The starting design is a 125-residue nanobody modelled against the plasmid maintenance system killer protein of Posidoniimonas corsicana.

Target sequence: MEVRHVDSDLEDAERNPEYRGALDRKRLRDFRKVMNVLRQVSNETELLRFRSLNYERLKGKRKHEHSVRTNKQWRLIFEIEKRGGPNNNVLVIKGIEDYH

Starting design: EVQLVESGGGLVEAGGSLRLSCVASGLTLRSSESAWFRQVPGQEREFVSHIRRNDDWTYYADSVKGRFTISRDNAKNAMYLQMNELKPDDTAVYYCAARRPGRGFLLNKPEGAFWGQGTQVTVSS

Here is the predicted structure of the unmutated complex.
Amino acid sequence: MEVRHVDSDLEDAERNPEYRGALDRKRLRDFRKVMNVLRQVSNETELLRFRSLNYERLKGKRKHEHSVRTNKQWRLIFEIEKRGGPNNNVLVIKGIEDYH
Amino acid sequence: EVQLVESGGGLVEAGGSLRLSCVASGLTLRSSESAWFRQVPGQEREFVSHIRRNDDWTYYADSVKGRFTISRDNAKNAMYLQMNELKPDDTAVYYCAARRPGRGFLLNKPEGAFWGQGTQVTVSS
Repeated sequence: MEVRHVDSDLEDAERNPEYRGALDRKRLRDFRKVMNVLRQVSNETELLRFRSLNYERLKGKRKHEHSVRTNKQWRLIFEIEKRGGPNNNVLVIKGIEDYH
Repeated sequence: EVQLVESGGGLVEAGGSLRLSCVASGLTLRSSESAWFRQVPGQEREFVSHIRRNDDWTYYADSVKGRFTISRDNAKNAMYLQMNELKPDDTAVYYCAARRPGRGFLLNKPEGAFWGQGTQVTVSS
């Protein structure tokens, strides 16, 4: 799917081979693997096939938000911006949060 | 020393408008990740809006989308939040925040951010 990052530091972490920011080497590798999957799927329901991602839609006030795990501690939060068809949607990456 | 100074808060009736300003010194907002947050006493700070460094791409919390507009004036080293169609639920202390590149990645907890003192917005019904 097409991806946009809200935070430029997270975009830099994904896309810059010379990244020197807050994510350590292991966390960076985990994050980039997840981002590769997000870019390759045609829609968010395909994420259910990747059990290690633990894809879910959040609830309540956050019902417009979606999450996938990057590791045991952190999850990536995104929204889906509709562009006129199920395969034309954009993932808007909001950031990473500690869910425990 | 970095300082962020908010202004423009006040009391307004529901349906009204306010424009918040944040003037920065000690860092350049054009090259900073800049955002507005708000807080109601007894609650955690809530994300309101973000403007990216350099390309000025903007992002809004769902609760304010279509009513609020974030902008930046690079010549004045200031950013703004235009708030239209205000509702009582918008009542909060509003904070501007800015962060240098490479300092963080957590949307709901922008570590390494500089914060203003806050400006009160009160929307009466």

All structures, and all calls on whether an edit helps, hurts or preserves binding, are computed rather than measured. Numbering runs sequentially along each chain, not by an antibody scheme.

The nanobody sits where a target strand leads through a short loop into a helix. From CDR1, Glu33 hydrogen-bonds to target Ser8. In CDR2, His50, Arg52, Trp57 and Tyr59 gather around target Val6, while Arg52 and Arg53 form salt bridges with target Glu11 and Asp9, respectively. In CDR3, Arg99 pairs with target Asp7 and Asp9, Phe105 lies against a hydrophobic patch, and Leu106 through Asn108 meet the target strand spanning Lys94 to Glu97. This is the first working design.

## Variant 1: F105M

Introducing F105M leaves predicted affinity about the same. Binder Phe105 rests against target Leu10, Ala22, Leu23, Trp74 and Ile96. Methionine keeps the leucine contacts, reaches target Asp9 and makes a backbone hydrogen bond with target Ile96. A flexible hydrophobic chain apparently can stand in for the ring, but the working design keeps Phe105.

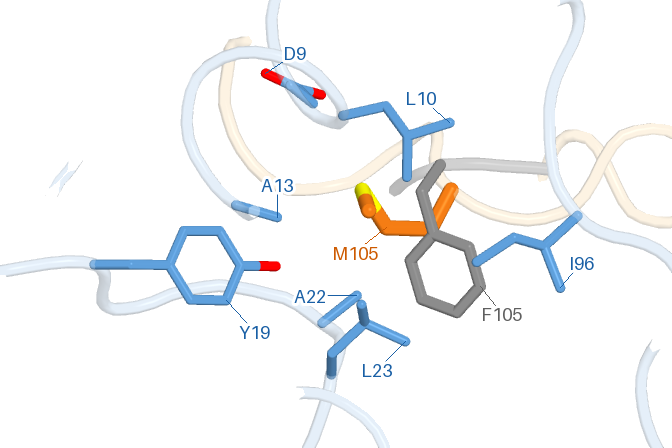
F105M near target Leu10, Ala22, Leu23 and Ile96, with the old side chain gray, the new one orange and target residues blue. These views use one predicted model apiece and draw its polar contacts as dashes; the discussion ignores those that don't recur across predictions.

## Variant 2: R52K/F105H

R52K/F105H is evaluated for binding, and the computed call is strongly unfavorable. Binder Arg52 had engaged target His5, Val6, Ser8 and Glu11, while Phe105 covered the hydrophobic patch. The variant cannot be placed reliably, so its contacts are unknown. Lysine lacks arginine's broad hydrogen-bonding head, and histidine is more polar than phenylalanine; either could matter. Neither is kept.

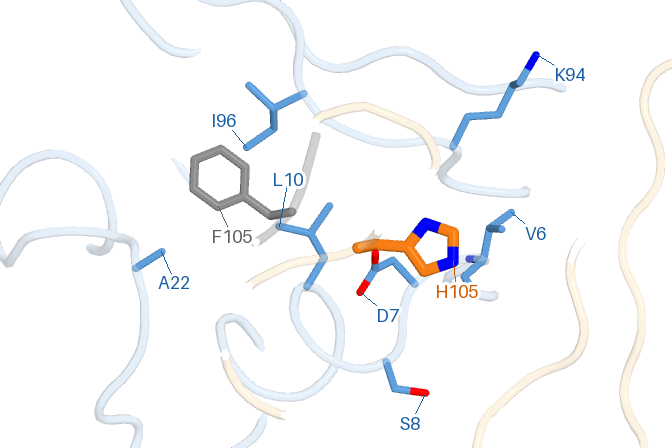
F105H, with the variant laid onto the earlier design's pose, near target Leu10, Ala22 and Ile96.

## Variant 3: L106N

For L106N, predicted binding improves relative to the working design. Binder Leu106 lay against target Ile96, whereas asparagine only grazes that strand. The new contacts come from its neighbors: the Gly104 backbone bonds to target Asp9, and Leu107 gains packing with target Val6 and a backbone hydrogen bond with target Lys94. The smaller, polar residue may let CDR3 settle more closely. L106N is carried forward.

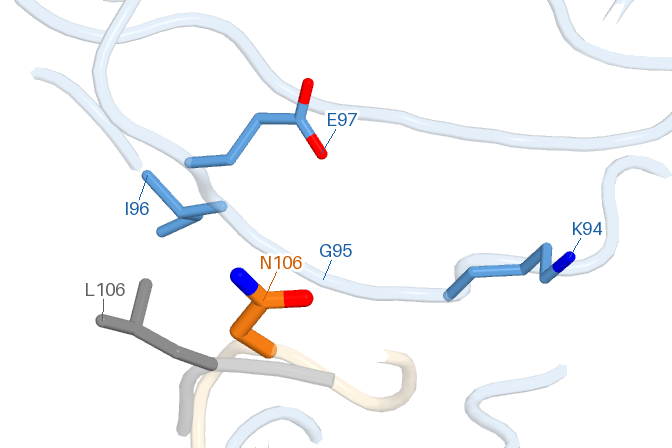
L106N beside target Lys94, Gly95, Ile96 and Glu97.

## Variant 4: R53Q/L107Q

R53Q/L107Q has a predicted consequence for complex formation: a large loss. Binder Arg53 had paired with target Asp9, and Leu107 had lain against target Val6 and Lys94. No dependable binding geometry emerges. The glutamines remove a positive charge at one site and a hydrophobic surface at the other, and their effects cannot be separated. Both are dropped.

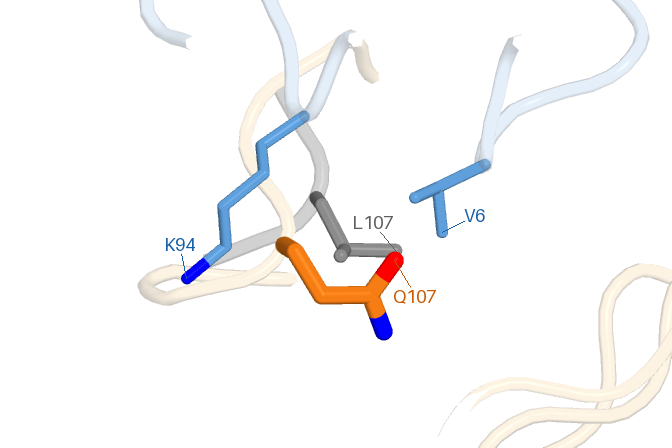
L107Q with target Val6 and Lys94.

## Variant 5: R99Y

Introducing R99Y sharply decreases predicted affinity. Binder Arg99 formed salt bridges with target Asp7 and Asp9, but tyrosine finds no lasting contact. Binder Arg52 and Arg53 also lose interactions with target Ser8. A neutral ring seems a poor replacement for a positive charge beside clustered carboxylates. Arg99 stays.

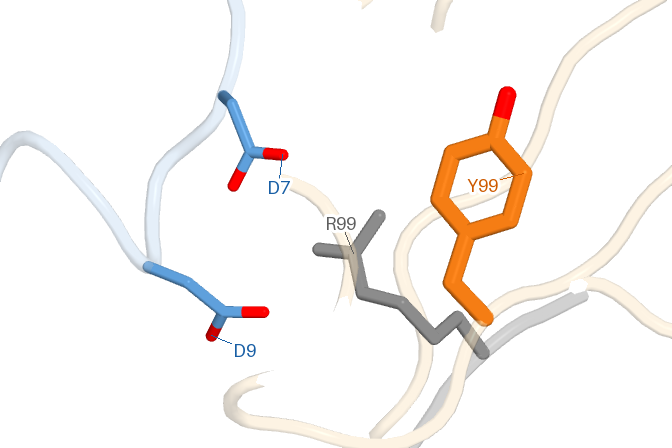
R99Y with target Asp7 and Asp9.

## Variant 6: L107P

For L107P, the computed binding call is unfavorable. Proline contacts target Ile77, Lys94 and Gly95, but gives up leucine's packing with target Val6 and its backbone hydrogen bond with Lys94. Proline has no amide hydrogen and restricts the backbone, which probably makes it a poor partner for a strand. The working design retains Leu107.

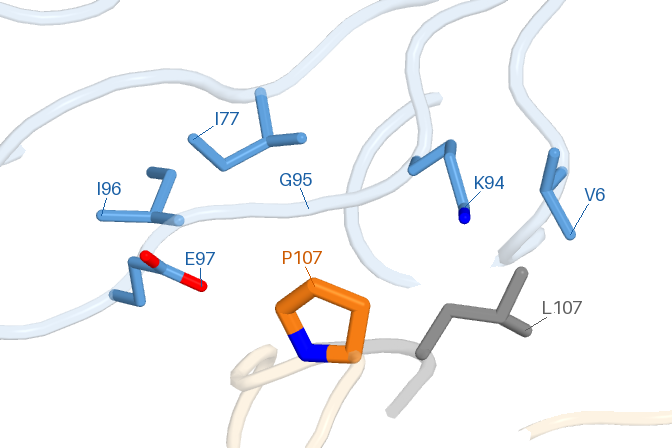
L107P among target Val6, Ile77, Lys94 and Gly95.

## Variant 7: Y59F/R103A

With Y59F/R103A, predicted binding is essentially unchanged from the working design. Binder Phe59 loses tyrosine's hydrogen bond to target Glu79, keeps target Val6 and Val92, and adds target Lys94. In CDR3, Ala103 only brushes target Asp9 and Ala22, and the backbone bonds from binder positions 103 and 104 to Asp9 disappear. Gains and losses may cancel. The pair is not adopted here.

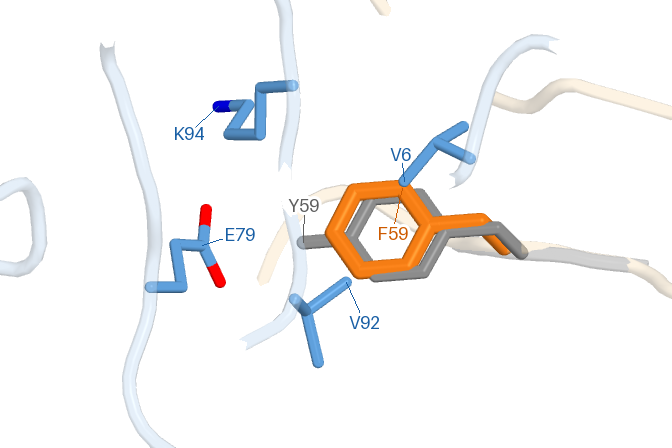
Y59F with target Val6, Glu79, Val92 and Lys94.

## Variant 8: Y59L

Y59L brings a large predicted loss in complex formation. Of binder Tyr59's contacts with target Val6, Val92 and Glu79, leucine preserves only Val6. The variant carrying phenylalanine tolerated losing the hydroxyl, so the likelier problem is losing the ring's reach and flat packing surface. Tyr59 remains.

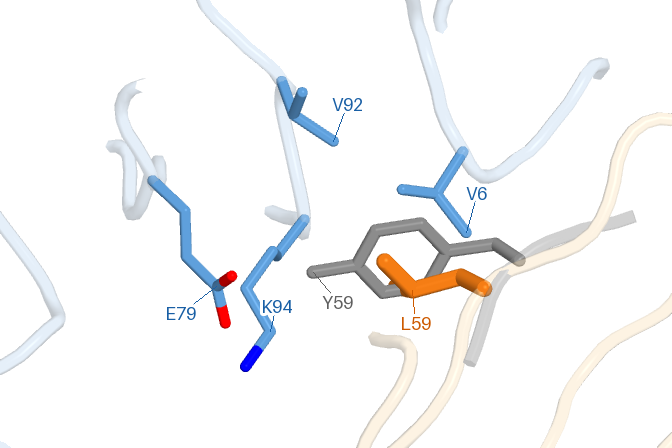
Y59L with target Val6, Glu79, Val92 and Lys94.

## Variant 9: Y59K/G102Y

Introducing Y59K/G102Y greatly lowers predicted affinity and leaves the binding geometry unresolved. Lysine removes the ring that covered target Val6 and Val92. Tyrosine adds bulk at binder Gly102, whose backbone had bonded to target Asp9 and Ala22. Lost packing, a disturbed CDR3 or both could be responsible. Neither edit is retained.

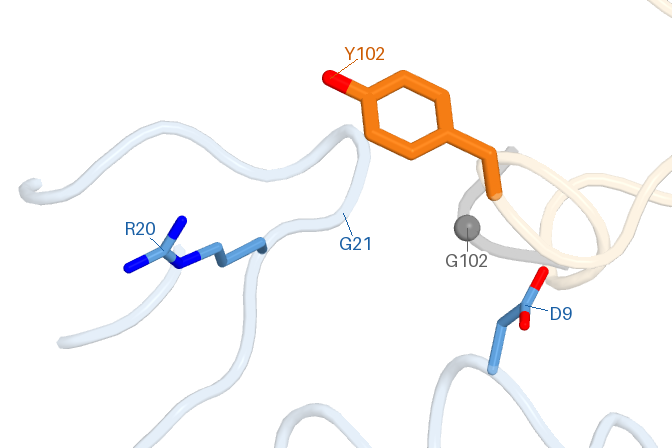
G102Y, with the variant laid onto the earlier design's pose, near target Asp9, Arg20 and Gly21.

## Variant 10: R99N

R99N is evaluated next, and the computed call is strongly unfavorable. Asparagine loses the salt bridges to target Asp7 and Asp9 and holds no persistent contact. A new hydrogen bond from binder Asn108 to target Glu65 does not compensate. Together with R99Y, this suggests that the site needs arginine's charge and reach, beyond mere hydrogen-bonding ability. Arg99 stays.

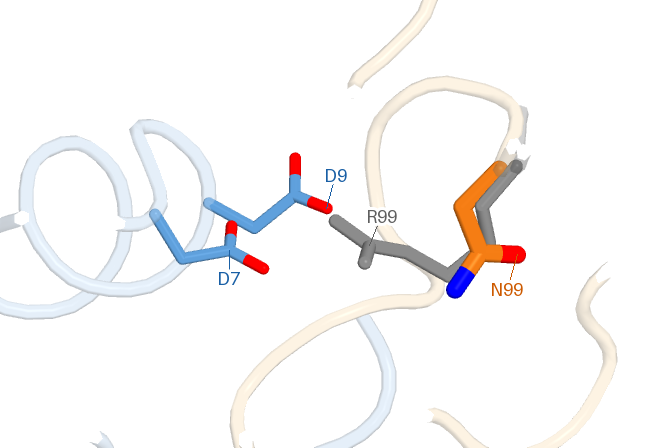
R99N with target Asp7 and Asp9.

## Variant 11: W57Y/L107V

For W57Y/L107V, predicted binding improves over the working design. Binder Tyr57 keeps tryptophan's contact with target Arg4 but not Val6. Binder Val107 preserves leucine's packing with target Val6 and Lys94, along with the backbone bond. Nearby, Asn108 gains hydrogen bonds to target Glu65 and Lys94, and Tyr59 gains packing with target Glu79, although Phe105 leaves target Leu10. Valine's preference for extended backbones may help, but neither edit is tested alone. Both are carried forward.

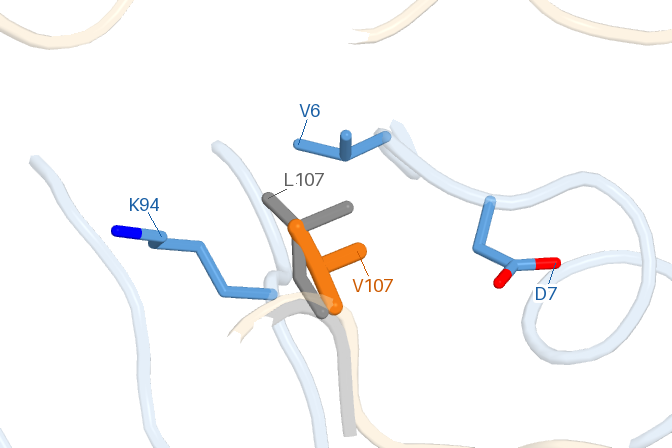
L107V beside target Val6, Asp7 and Lys94.

## Variant 12: V107E/N108Q

The modelled consequence of V107E/N108Q is a large loss of binding. Binder Glu107 still touches target Val6 and Lys94, but lacks the backbone bond and forms no salt bridge with the lysine. Binder Gln108 trades hydrogen bonds to target Glu65 and Lys94 for packing against target Arg62. Charge in a hydrophobic position or the longer amide may misalign this segment. Both edits are discarded.

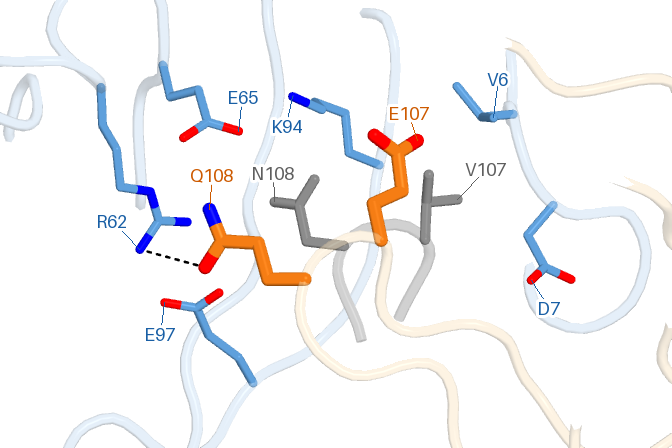
V107E/N108Q with target Val6, Arg62, Glu65 and Lys94.

## Variant 13: G102L/F105L

Introducing G102L/F105L decreases predicted affinity. Binder Leu102 keeps glycine's backbone bonds and adds contact with target Gly21. Binder Leu105 holds target Ala22 and Leu23 and the backbone bond with target Ile96, but no longer packs against that residue. Binder Asn106 gains contacts while His50 loses target Asp7, so the mixed picture does not clearly explain the decline. The working design stands.

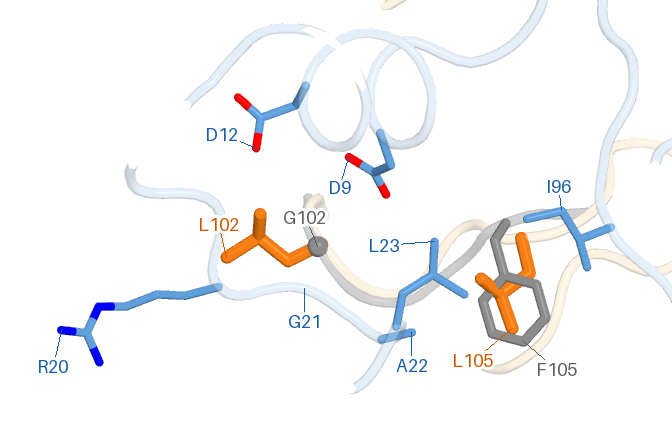
G102L/F105L with target Asp9, Gly21, Ala22, Leu23 and Ile96.

## Variant 14: E33L/R52W

For E33L/R52W, the computed binding call is strongly unfavorable. Binder Glu33 and Arg52 had both hydrogen-bonded to target Ser8, with Arg52 also holding target His5 and Glu11. The variant has no trustworthy placement. Removing Glu33's charge near target Asp7 might look helpful, but these hydrophobic replacements probably dismantle a polar network. Their separate effects are unknown, and neither is kept.

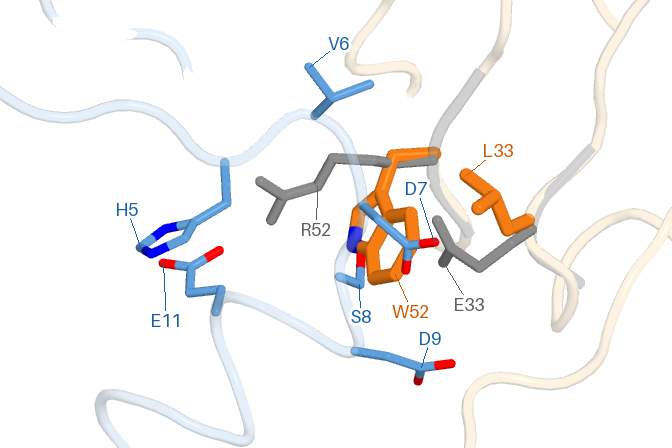
E33L/R52W, with the variant laid onto the earlier design's pose, near target His5, Asp7, Ser8 and Glu11.

## Variant 15: G104D

With G104D, predicted binding is much weaker than in the working design. Binder Gly104 bonded through its backbone to target Asp9, whereas aspartate only skims target Asp7 and Asp9. Binder His50, Tyr59 and Asp62 also lose some packing. Repulsion from the acidic patch is a plausible cause, as is the loss of glycine's flexibility. Gly104 stays.

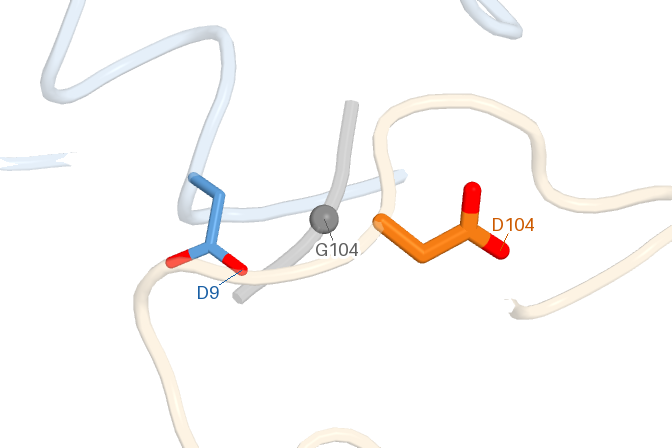
G104D beside target Asp9.

## Variant 16: Y59F/R103A

Y59F/R103A, repeated on the working design that now includes W57Y/L107V, gives a predicted gain in complex formation. Binder Phe59 loses the hydrogen bond to target Glu79 but still packs against it, keeps target Val6 and Val92, and adds target Lys94. Binder positions 103 and 104 again lose their backbone bonds to target Asp9. These changes resemble those of variant 7 and do not fully explain the different outcome, which suggests that the pair's value depends on the surrounding sequence. Both edits are carried forward.

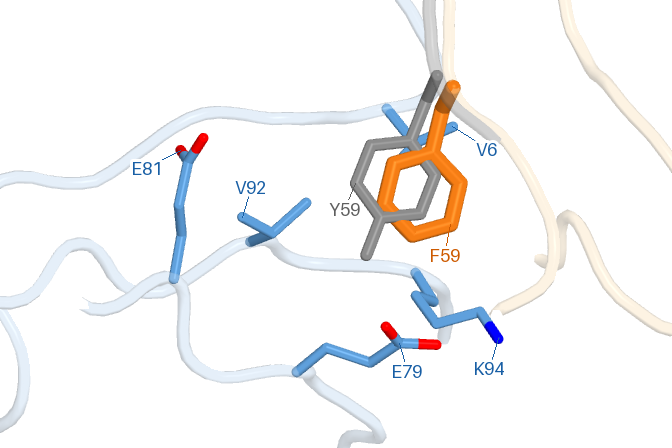
Y59F among target Val6, Glu79, Glu81, Val92 and Lys94.

## Variant 17: N106R

Introducing N106R greatly reduces predicted affinity. Where binder Asn106 made only glancing contact, arginine lies against target Trp74 and forms a salt bridge with target Asp98. Despite these and other new contacts, binder Glu33 loses packing with target Asp7 and Ser8, and Arg52 with Asp7. Reaching new partners may shift the binder away from established ones. Asn106 stays.

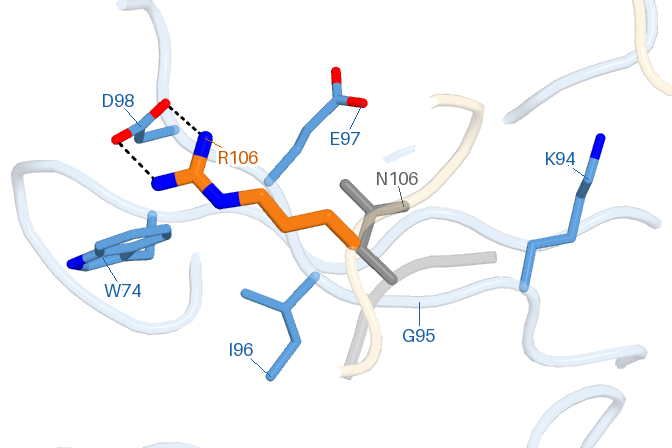
N106R with target Trp74, Ile96, Glu97 and Asp98.

## Variant 18: G102K/N106G

G102K/N106G is evaluated, and the computed call is strongly unfavorable. Binder Lys102 keeps its backbone bonds and adds a salt bridge to target Asp12, while Gly106 gains a backbone bond to target Asp7. Binder Glu33 and Arg52 lose packing with Asp7, but the contacts hardly explain so large a drop. Removing one glycine and adding another may alter the loop's preferred shape. Neither edit is kept.

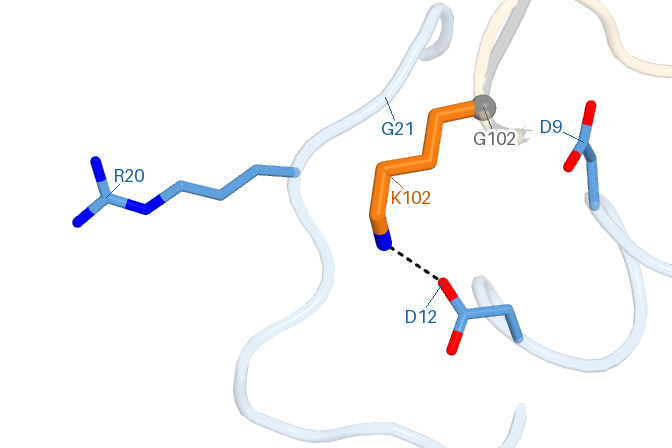
G102K with target Asp9, Asp12, Arg20 and Gly21.

## The final design and what the target favors

The best design carries W57Y/Y59F/R103A/L106N/L107V. It is predicted to bind far better than the start, with a confidently modelled interface.

Final design: EVQLVESGGGLVEAGGSLRLSCVASGLTLRSSESAWFRQVPGQEREFVSHIRRNDDYTFYADSVKGRFTISRDNAKNAMYLQMNELKPDDTAVYYCAARRPGAGFNVNKPEGAFWGQGTQVTVSS

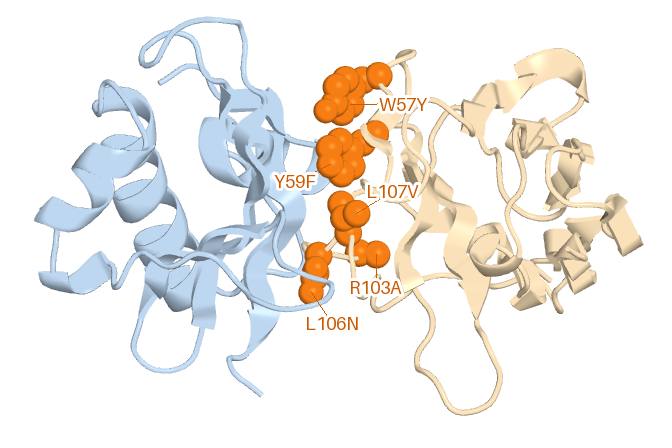
The whole final complex, with the target pale blue, the binder pale orange and side chains that differ from the start as orange spheres.

The predictions favor a binder that meets the target's Asp7, Asp9 and Glu11 with arginines. The evidence is clearest for binder Arg99. Arg52, Arg53 and the hydrogen-bonding Glu33 also appear worth preserving, though they were changed only in paired edits. At the framework edge, binder Asp62 and Lys65 contact target His64 and Glu79, but remain untested.

For packing, the predictions favor an aromatic ring at binder position 59 over target Val6 and Val92, and phenylalanine or methionine at 105 against target Ala22 and Leu23. Tyrosine at 57 serves against target Arg4. Binder position 107 suits valine or leucine with its backbone free to bond to target Lys94, flanked by a lightly engaged Asn106 and by Asn108 reaching target Glu65. Glycine is the safest choice at binder positions 102 and 104.

The predictions argue against neutral replacements at binder position 99, leucine at 59, an acid at 104, arginine at 106 and proline at 107. They also give no reward for new peripheral salt bridges that come with looser packing around target Asp7.